The target was a helix-hairpin-helix domain-containing protein from Limnohabitans sp.

Target sequence: MKHHFALGLMLAAFGSGAQTVDIAQAREIDLDGLRGLGPATTRRILEERERQPFRDWKDLMKRTPGMGPKKASQLSEQGLRVQGQTYPPSRAH

Starting nanobody, numbered sequentially along the chain: QVQLQESGGGLVQAGDSLRLSCAASGRTFSIIFVGWFRQAPGKEREFVAGINWSDGYTHYADFVKGRFTISRDNVKNTVYLQMNSLKPEDTAVYYCAAYDVDVDDGDDDDYDYWGQGTQVTVSS

Structure prediction before any mutation:
Amino acid sequence: MKHHFALGLMLAAFGSGAQTVDIAQAREIDLDGLRGLGPATTRRILEERERQPFRDWKDLMKRTPGMGPKKASQLSEQGLRVQGQTYPPSRAH
Amino acid sequence: QVQLQESGGGLVQAGDSLRLSCAASGRTFSIIFVGWFRQAPGKEREFVAGINWSDGYTHYADFVKGRFTISRDNVKNTVYLQMNSLKPEDTAVYYCAAYDVDVDDGDDDDYDYWGQGTQVTVSS
Repeated sequence: MKHHFALGLMLAAFGSGAQTVDIAQAREIDLDGLRGLGPATTRRILEERERQPFRDWKDLMKRTPGMGPKKASQLSEQGLRVQGQTYPPSRAH
Repeated sequence: QVQLQESGGGLVQAGDSLRLSCAASGRTFSIIFVGWFRQAPGKEREFVAGINWSDGYTHYADFVKGRFTISRDNVKNTVYLQMNSLKPEDTAVYYCAAYDVDVDDGDDDDYDYWGQGTQVTVSS
């Protein structure tokens, strides 16, 4: 059950391009690796995800205090995705 | 409801500059991002550049390569796209689009408001 101590070293495994993680599958350690997320925000994200999956970036921002557009921009540039999409969405229908 | 109106398109020569404007009107207080897309005949619409409404954080597609600059005037509710060193491959209809945090129409990644488009034609 306790495995959170071993996970902090995996992010240095290879120097491929930008790594992405979708909020739906992000572990606490993945979120902790993002600059601009503090422990309280990470905890809130995980709690809100348990209640209901995030549908899009708007939903993430609405349910996560302190997650404004600049923060979303910066997190997306670090590889965070919601339903596979960047903030802002780069594809238009 | 929000309306977006593009202006500033036209016919220019390669190497010329144009400035596009996107004026937003209506209930704009929940808009969080305004972006430019372009669509050439027979091609899919593609992101060009955009800016966060309130904080001014900018985003550029890789193909822009520093030739285009986005800016905003929140007093006039207008976003500008300065396009320098234009090339024939920049020929397209340019659309302004807005992302509104309060609109939830069930479309996960679509922009909520679109302008009618403005034609940019760059001749060699």

All structures and changes in binding described here were computed predictions, not experimental observations.

The first variant combined N to D at position 52 (CDR2) with V to A at position 101 (CDR3). N52 had lain against target P69 and hydrogen-bonded to its backbone and to target S73 and Y87, while V101 had only grazed target K58 and K62. For this binder, the predicted association was strongly disfavored relative to the parent, the starting design. No reliable binding pose emerged. Aspartate lacks asparagine's hydrogen-bond donor, which may have mattered, but the two changes could not be separated here.

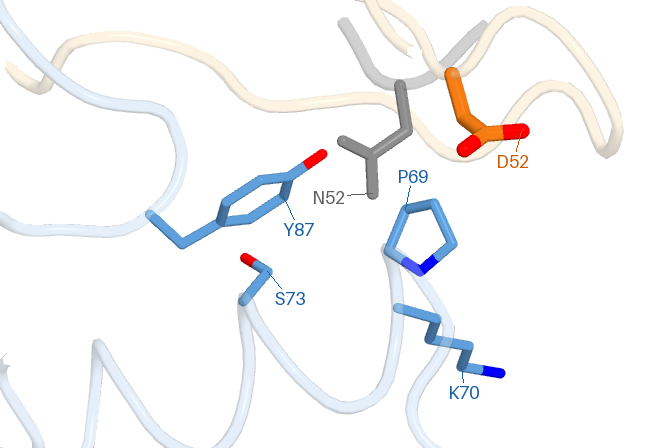
N to D at position 52 near target P69, K70, S73 and Y87, with the old side chain gray, the new one orange and target residues blue. Only one of the repeated predictions is pictured each time, with dashes for its possible hydrogen bonds; only those that persist from model to model count as bonds in the text.

The next change was Y to R at position 57 in CDR2. The tyrosine had rested on target helix residues K70, S73, Q74 and E77 and hydrogen-bonded to E77. The model expected binding to fall sharply and could not place the binder with confidence. Arginine might in principle pair with E77, but it probably replaced the ring's flat surface poorly and brought positive charge near target K70.

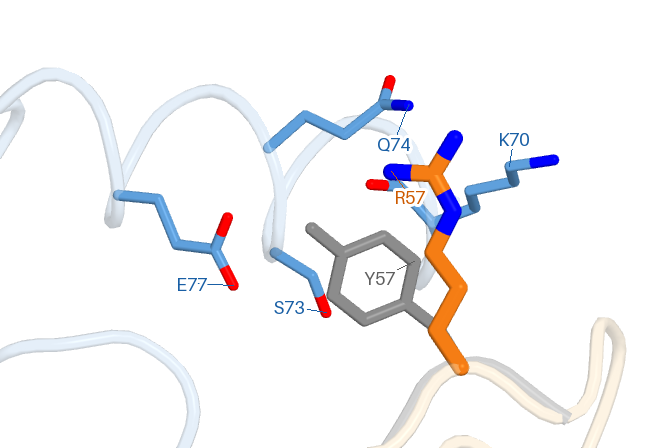
Y to R at position 57, overlaid on the parent's pose, with target K70, S73, Q74 and E77.

Y to M at position 111 in CDR3 replaced a residue that had stacked on target P89 and hydrogen-bonded to its backbone. The mutant was predicted to bind less avidly than the parent. Methionine, which has neither ring nor hydroxyl, only brushed P89. Binder I32 also lost target M61, and binder N52 its bond to target Y87. New contacts from binder D108 to target R55 and D56 apparently did not compensate.

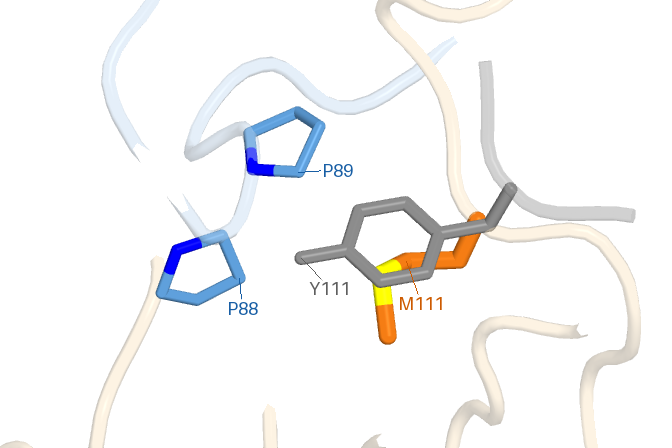
Y to M at position 111, with target P88 and P89.

F to W at position 33 in CDR1 enlarged a ring that had sat against target P88. In the prediction, this seemed to hurt binding badly. No dependable pose was obtained, so contacts could not explain the result, although the larger indole may not have fitted the available space.

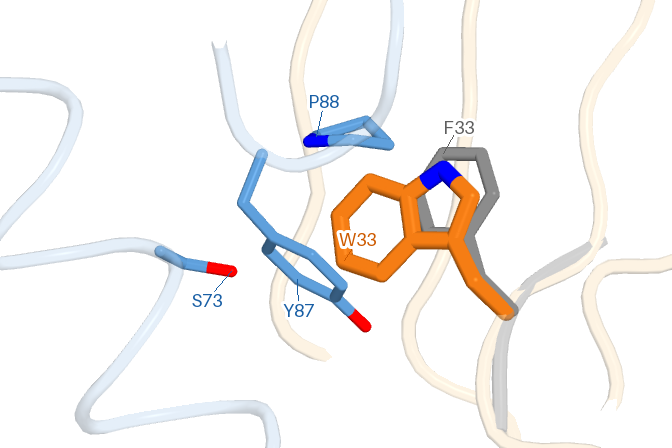
F to W at position 33, overlaid on the parent's pose, with target S73, Y87 and P88.

Another variant paired Y to S at position 57 with Y to I at position 99 (CDR3). Y57 had covered the target helix from K70 to E77, and Y99 had contacted target K58, Y87 and P89. This variant was computed to bind less tightly than the parent. Serine made no lasting contact, isoleucine kept K58 and P89 but not Y87, and binder I32 came away from target M61, P69 and Y87. Binder D108 and D109 reached target H93, while binder D110 approached the like-charged target D56. Reduced aromatic packing was a plausible cause, though neither change could be blamed individually.

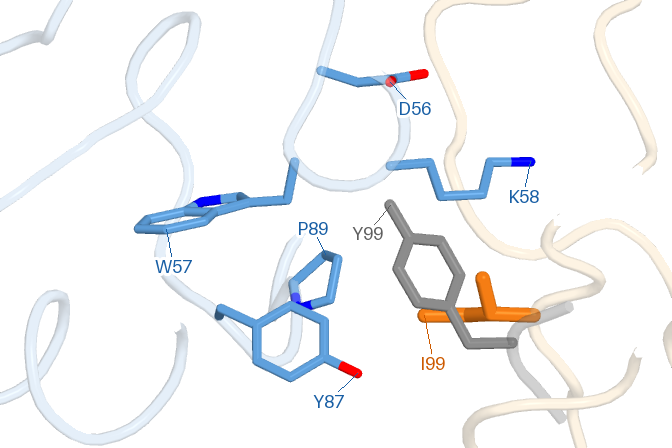
Y to I at position 99, with target D56, W57, K58, Y87 and P89.

I to L at position 32 (CDR1) was then combined with V to A at position 101. I32 had touched target M61, P69 and Y87, and V101 had been at the margin of target K58 and K62. The predicted effect on affinity was beneficial, and this variant became the parent. Leucine retained only M61, while the backbone of A101 formed a hydrogen bond to K62. The smaller alanine may have let the loop settle closer, but the gain could be credited only to the pair.

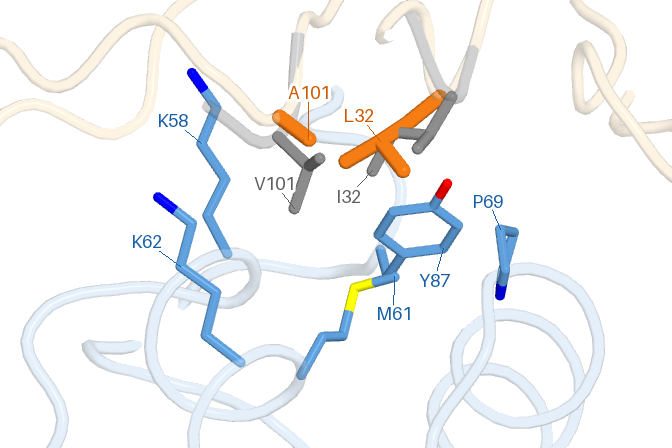
I to L at position 32 and V to A at position 101, with target K58, M61, K62, P69 and Y87.

D to I at position 110 in CDR3 replaced a residue whose only partner had been target H93. The modelled association was favored over that of the parent, and the change was carried forward. Isoleucine lay along target P89, R91, A92 and H93, and its backbone hydrogen-bonded to that of A92. Binder framework residue F37 also gained contact with target S90 and R91. A nonpolar side chain probably suited the proline and alanine of this loop better than a carboxylate, which is costly to bury.

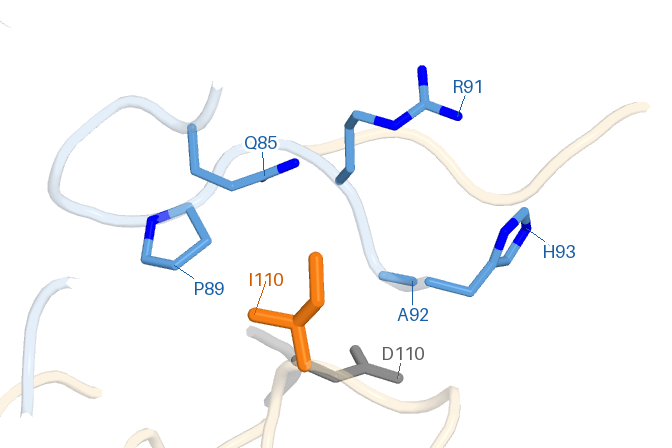
D to I at position 110, with target Q85, P89, R91, A92 and H93.

H to V at position 59 in CDR2 removed a side chain that had touched target S73 and P88 and hydrogen-bonded to S73. The model expected binding to drop steeply. Valine kept only P88. Although binder I110 gained target Q85, binder N52 lost its bonds to target P69 and S73, and binder D55 its bond to target K70. The histidine therefore seemed to support a wider polar network that valine could not join.

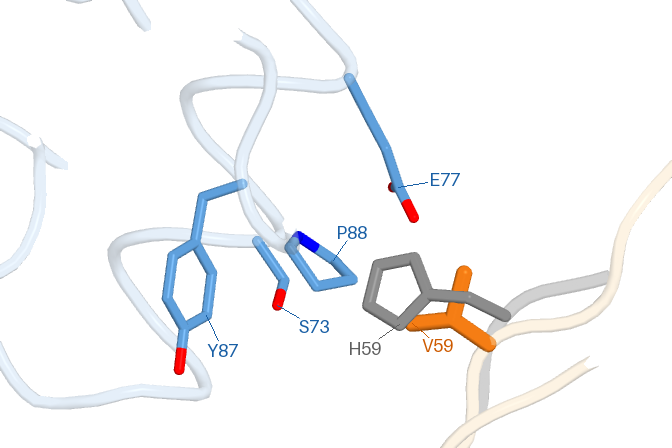
H to V at position 59, with target S73, E77, Y87 and P88.

Y to F at position 111 deleted the hydroxyl from the tyrosine that had packed against target P89 and bonded to its backbone. The mutant was expected to bind far less avidly than the parent. The ring stayed on P89 without the hydrogen bond, while binder N52 lost its bond to target Y87 and binder D55 its packing on target K70. Together with the methionine result, this suggested that the hydroxyl was important and that hydrophobic bulk was not enough.

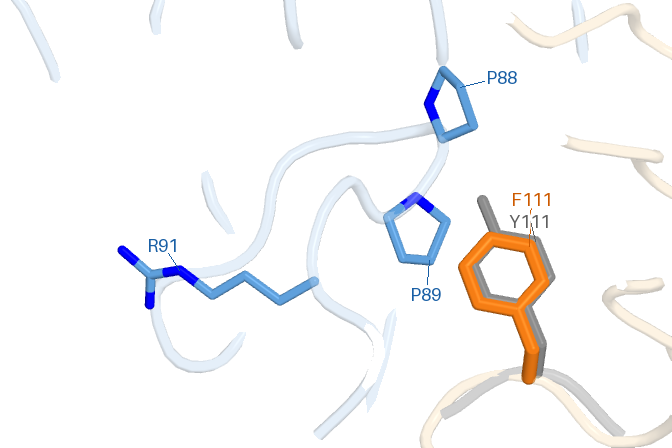
Y to F at position 111, with target P88, P89 and R91.

D to W at position 55 in CDR2 replaced an aspartate that had touched target K70 and hydrogen-bonded to its backbone. By the model's estimate, this seemed to hurt binding. Tryptophan spread over target P69, K70 and S73 but made no such bond, and binder N52 lost its hold on P69 and its bond to S73. Binder I110 again reached target Q85. The bulky ring appeared to gain surface at the expense of its neighbor's hydrogen bonds.

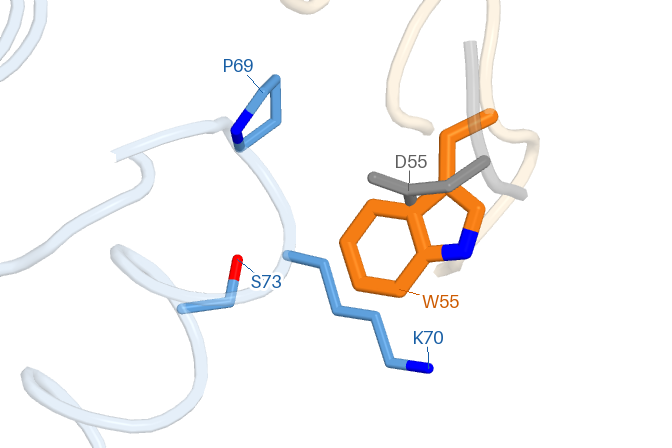
D to W at position 55, with target P69, K70 and S73.

Position 110 was revisited with I to F. The isoleucine had contacted target P89, R91, A92 and H93, with a main-chain hydrogen bond to A92. The variant was predicted to bind more tightly than the parent and took its place. Phenylalanine preserved all of these interactions and extended to target Q85, suggesting that this loop had room for a broader nonpolar surface.

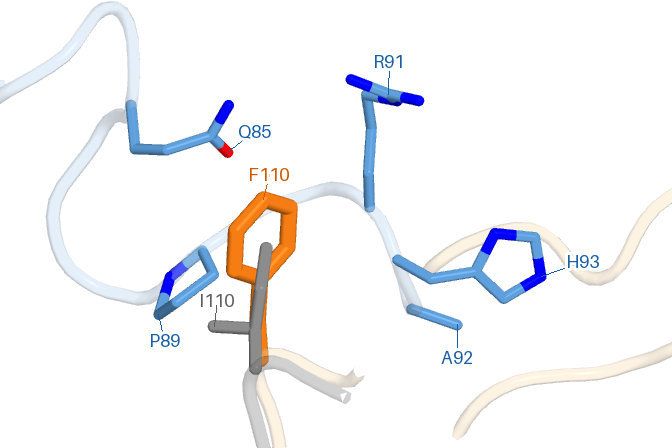
I to F at position 110, with target Q85, P89, R91, A92 and H93.

D to W at position 55 was next paired with D to Y at position 104 (CDR3). D55 had bonded to the backbone of target K70, and D104 had formed a salt bridge with target R55. The computed effect on affinity was strongly detrimental, and no credible pose was found. The tryptophan had already been unfavorable alone. Removing the acid opposite R55 may have added to the cost, but that change was not tested separately.

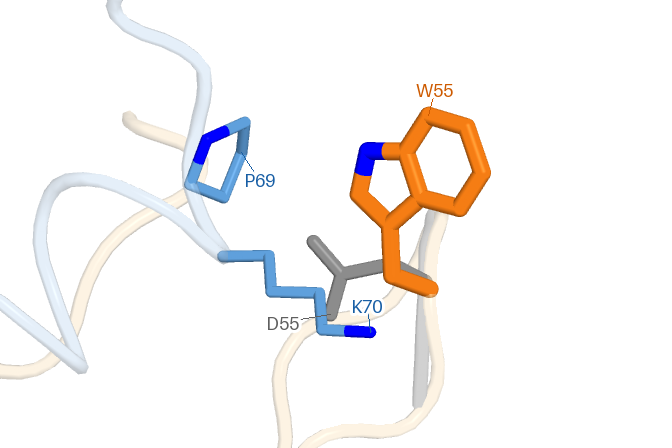
D to W at position 55, overlaid on the parent's pose, with target P69 and K70.

F to Y at position 110 was combined with Y to D at position 111. F110 had lain across target Q85, P89 and R91 to H93, and Y111 had packed on and bonded to P89. The predicted association was heavily disfavored relative to the parent, and the model settled on no convincing pose. Loss of Y111 was a likely contributor given the earlier changes there, which left the effect of tyrosine at position 110 unresolved.

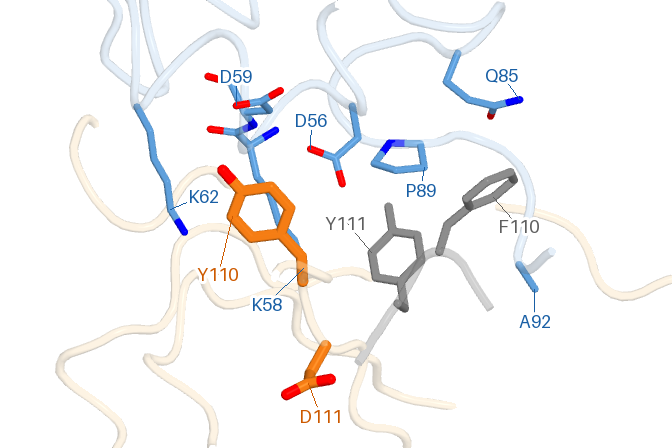
F to Y at position 110 and Y to D at position 111, overlaid on the parent's pose, with target D56, K58, D59, K62, Q85, P89 and A92.

G to S at position 106 in CDR3 altered a residue that had scarcely reached target R55. The model expected binding to hold, and the parent was retained. Serine made no persistent contact. Binder D105 gained a salt bridge with target K58 but also came against the acidic target D56, so attraction and repulsion may have roughly cancelled.

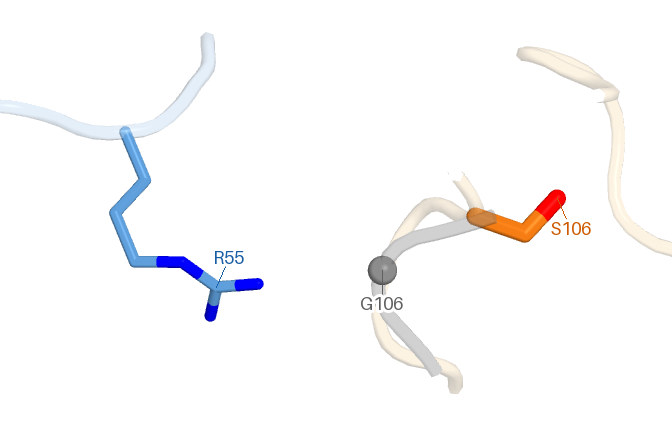
G to S at position 106, with target R55.

N to D at position 52 was then tested alone, replacing the amide that had bonded to the target's P69 backbone, S73 and Y87. The mutant was predicted to bind much less avidly than the parent. Aspartate still touched P69 and bonded to Y87, but the other bonds disappeared. Binder D55 also lost target K70, and binder F37 lost target R91. The likely reason was that a carboxylate cannot donate a hydrogen bond to the P69 carbonyl, which may also have accounted for the first variant's result.

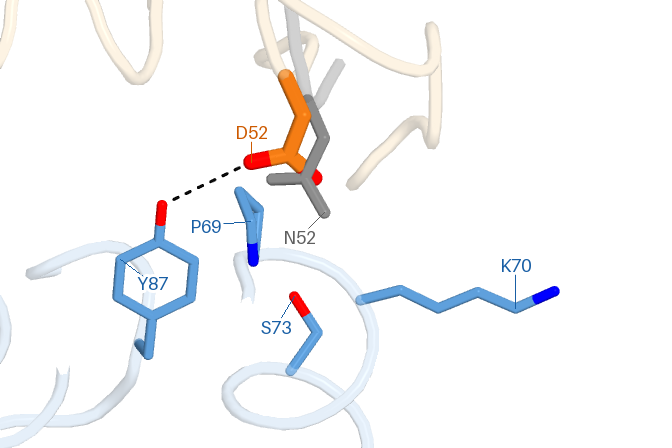
N to D at position 52, with target P69, K70, S73 and Y87.

Y to Q at position 99 removed the ring that had rested against target K58, Y87 and P89. In the computed result, this seemed to hurt binding severely. Glutamine made only a hydrogen bond to Y87. Binder L32 lost target M61, and binder D55 and Y57 gave up some of their hold on the target helix, despite new contacts elsewhere, including a salt bridge from binder D104 to target K62. As the isoleucine-containing variant had hinted, this site appeared to need a broad ring.

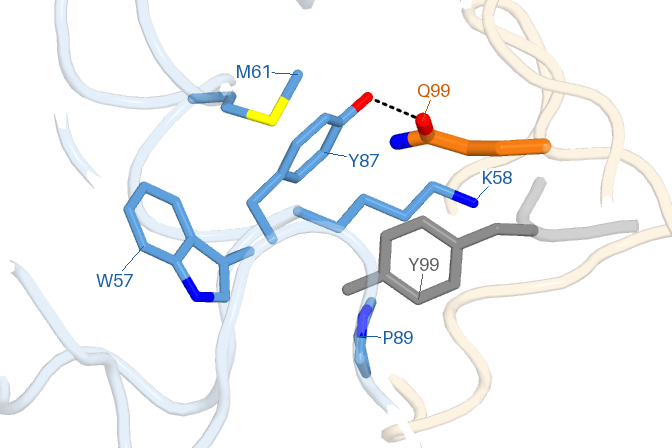
Y to Q at position 99, with target W57, K58, M61, Y87 and P89.

D to Q at position 112 in CDR3 neutralized a residue that had formed a salt bridge with target K58. This variant was modelled to bind far less tightly than the parent. Glutamine barely reached K58, so the charge pairing was probably what mattered.

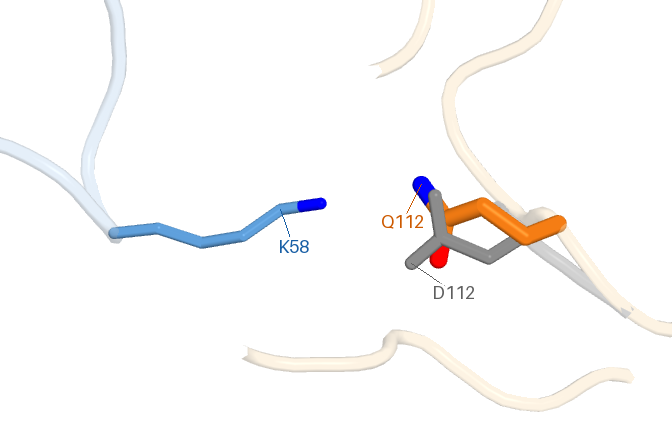
D to Q at position 112, with target K58.

The best design overall carried I to L at position 32, V to A at position 101 and D to F at position 110, the last by way of isoleucine. It was predicted to bind far better than the starting nanobody, with a confidently modelled interface.

Final sequence: QVQLQESGGGLVQAGDSLRLSCAASGRTFSILFVGWFRQAPGKEREFVAGINWSDGYTHYADFVKGRFTISRDNVKNTVYLQMNSLKPEDTAVYYCAAYDADVDDGDDDFYDYWGQGTQVTVSS

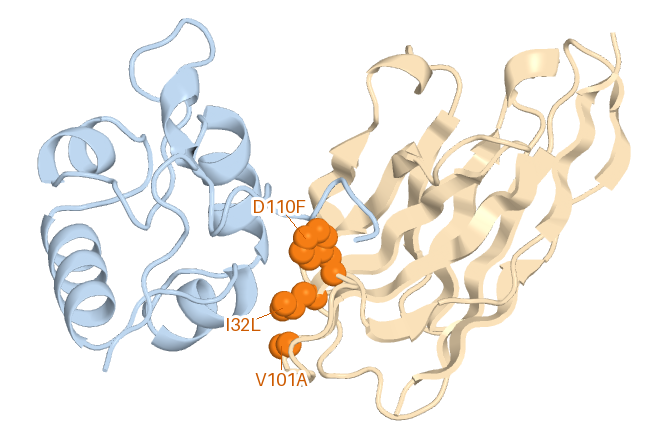
The final complex, with the target pale blue, the binder pale orange and side chains that differ from the start as orange spheres.

Against the target helix from P69 to E77, the predictions favored a closely fitted polar CDR2, with an amide at binder position 52, a small hydrogen-bond acceptor at 55, tyrosine at 57 and histidine at 59. Along the target loop from Q85 to H93, they favored rings: phenylalanine at binder position 33, tyrosine at 99 and 111, and a large nonpolar residue at 110, where phenylalanine did best. Binder framework residues F37, F47 and W114 also lined this loop but were not varied. Target K58 called for an acid at binder position 112, and target R55 perhaps for one at 104. Leucine at binder position 32 and alanine at 101 were favored as a pair, while 106 tolerated serine.

The predictions argued against tryptophan at binder positions 33 and 55, an acid at 52, valine at 59, loss of the ring at 57 or 99, loss of the hydroxyl at 111 and loss of the charge at 112. The clearest predicted gains came from replacing a loosely engaged acid with nonpolar surface while leaving the existing hydrogen bonds and salt bridges intact.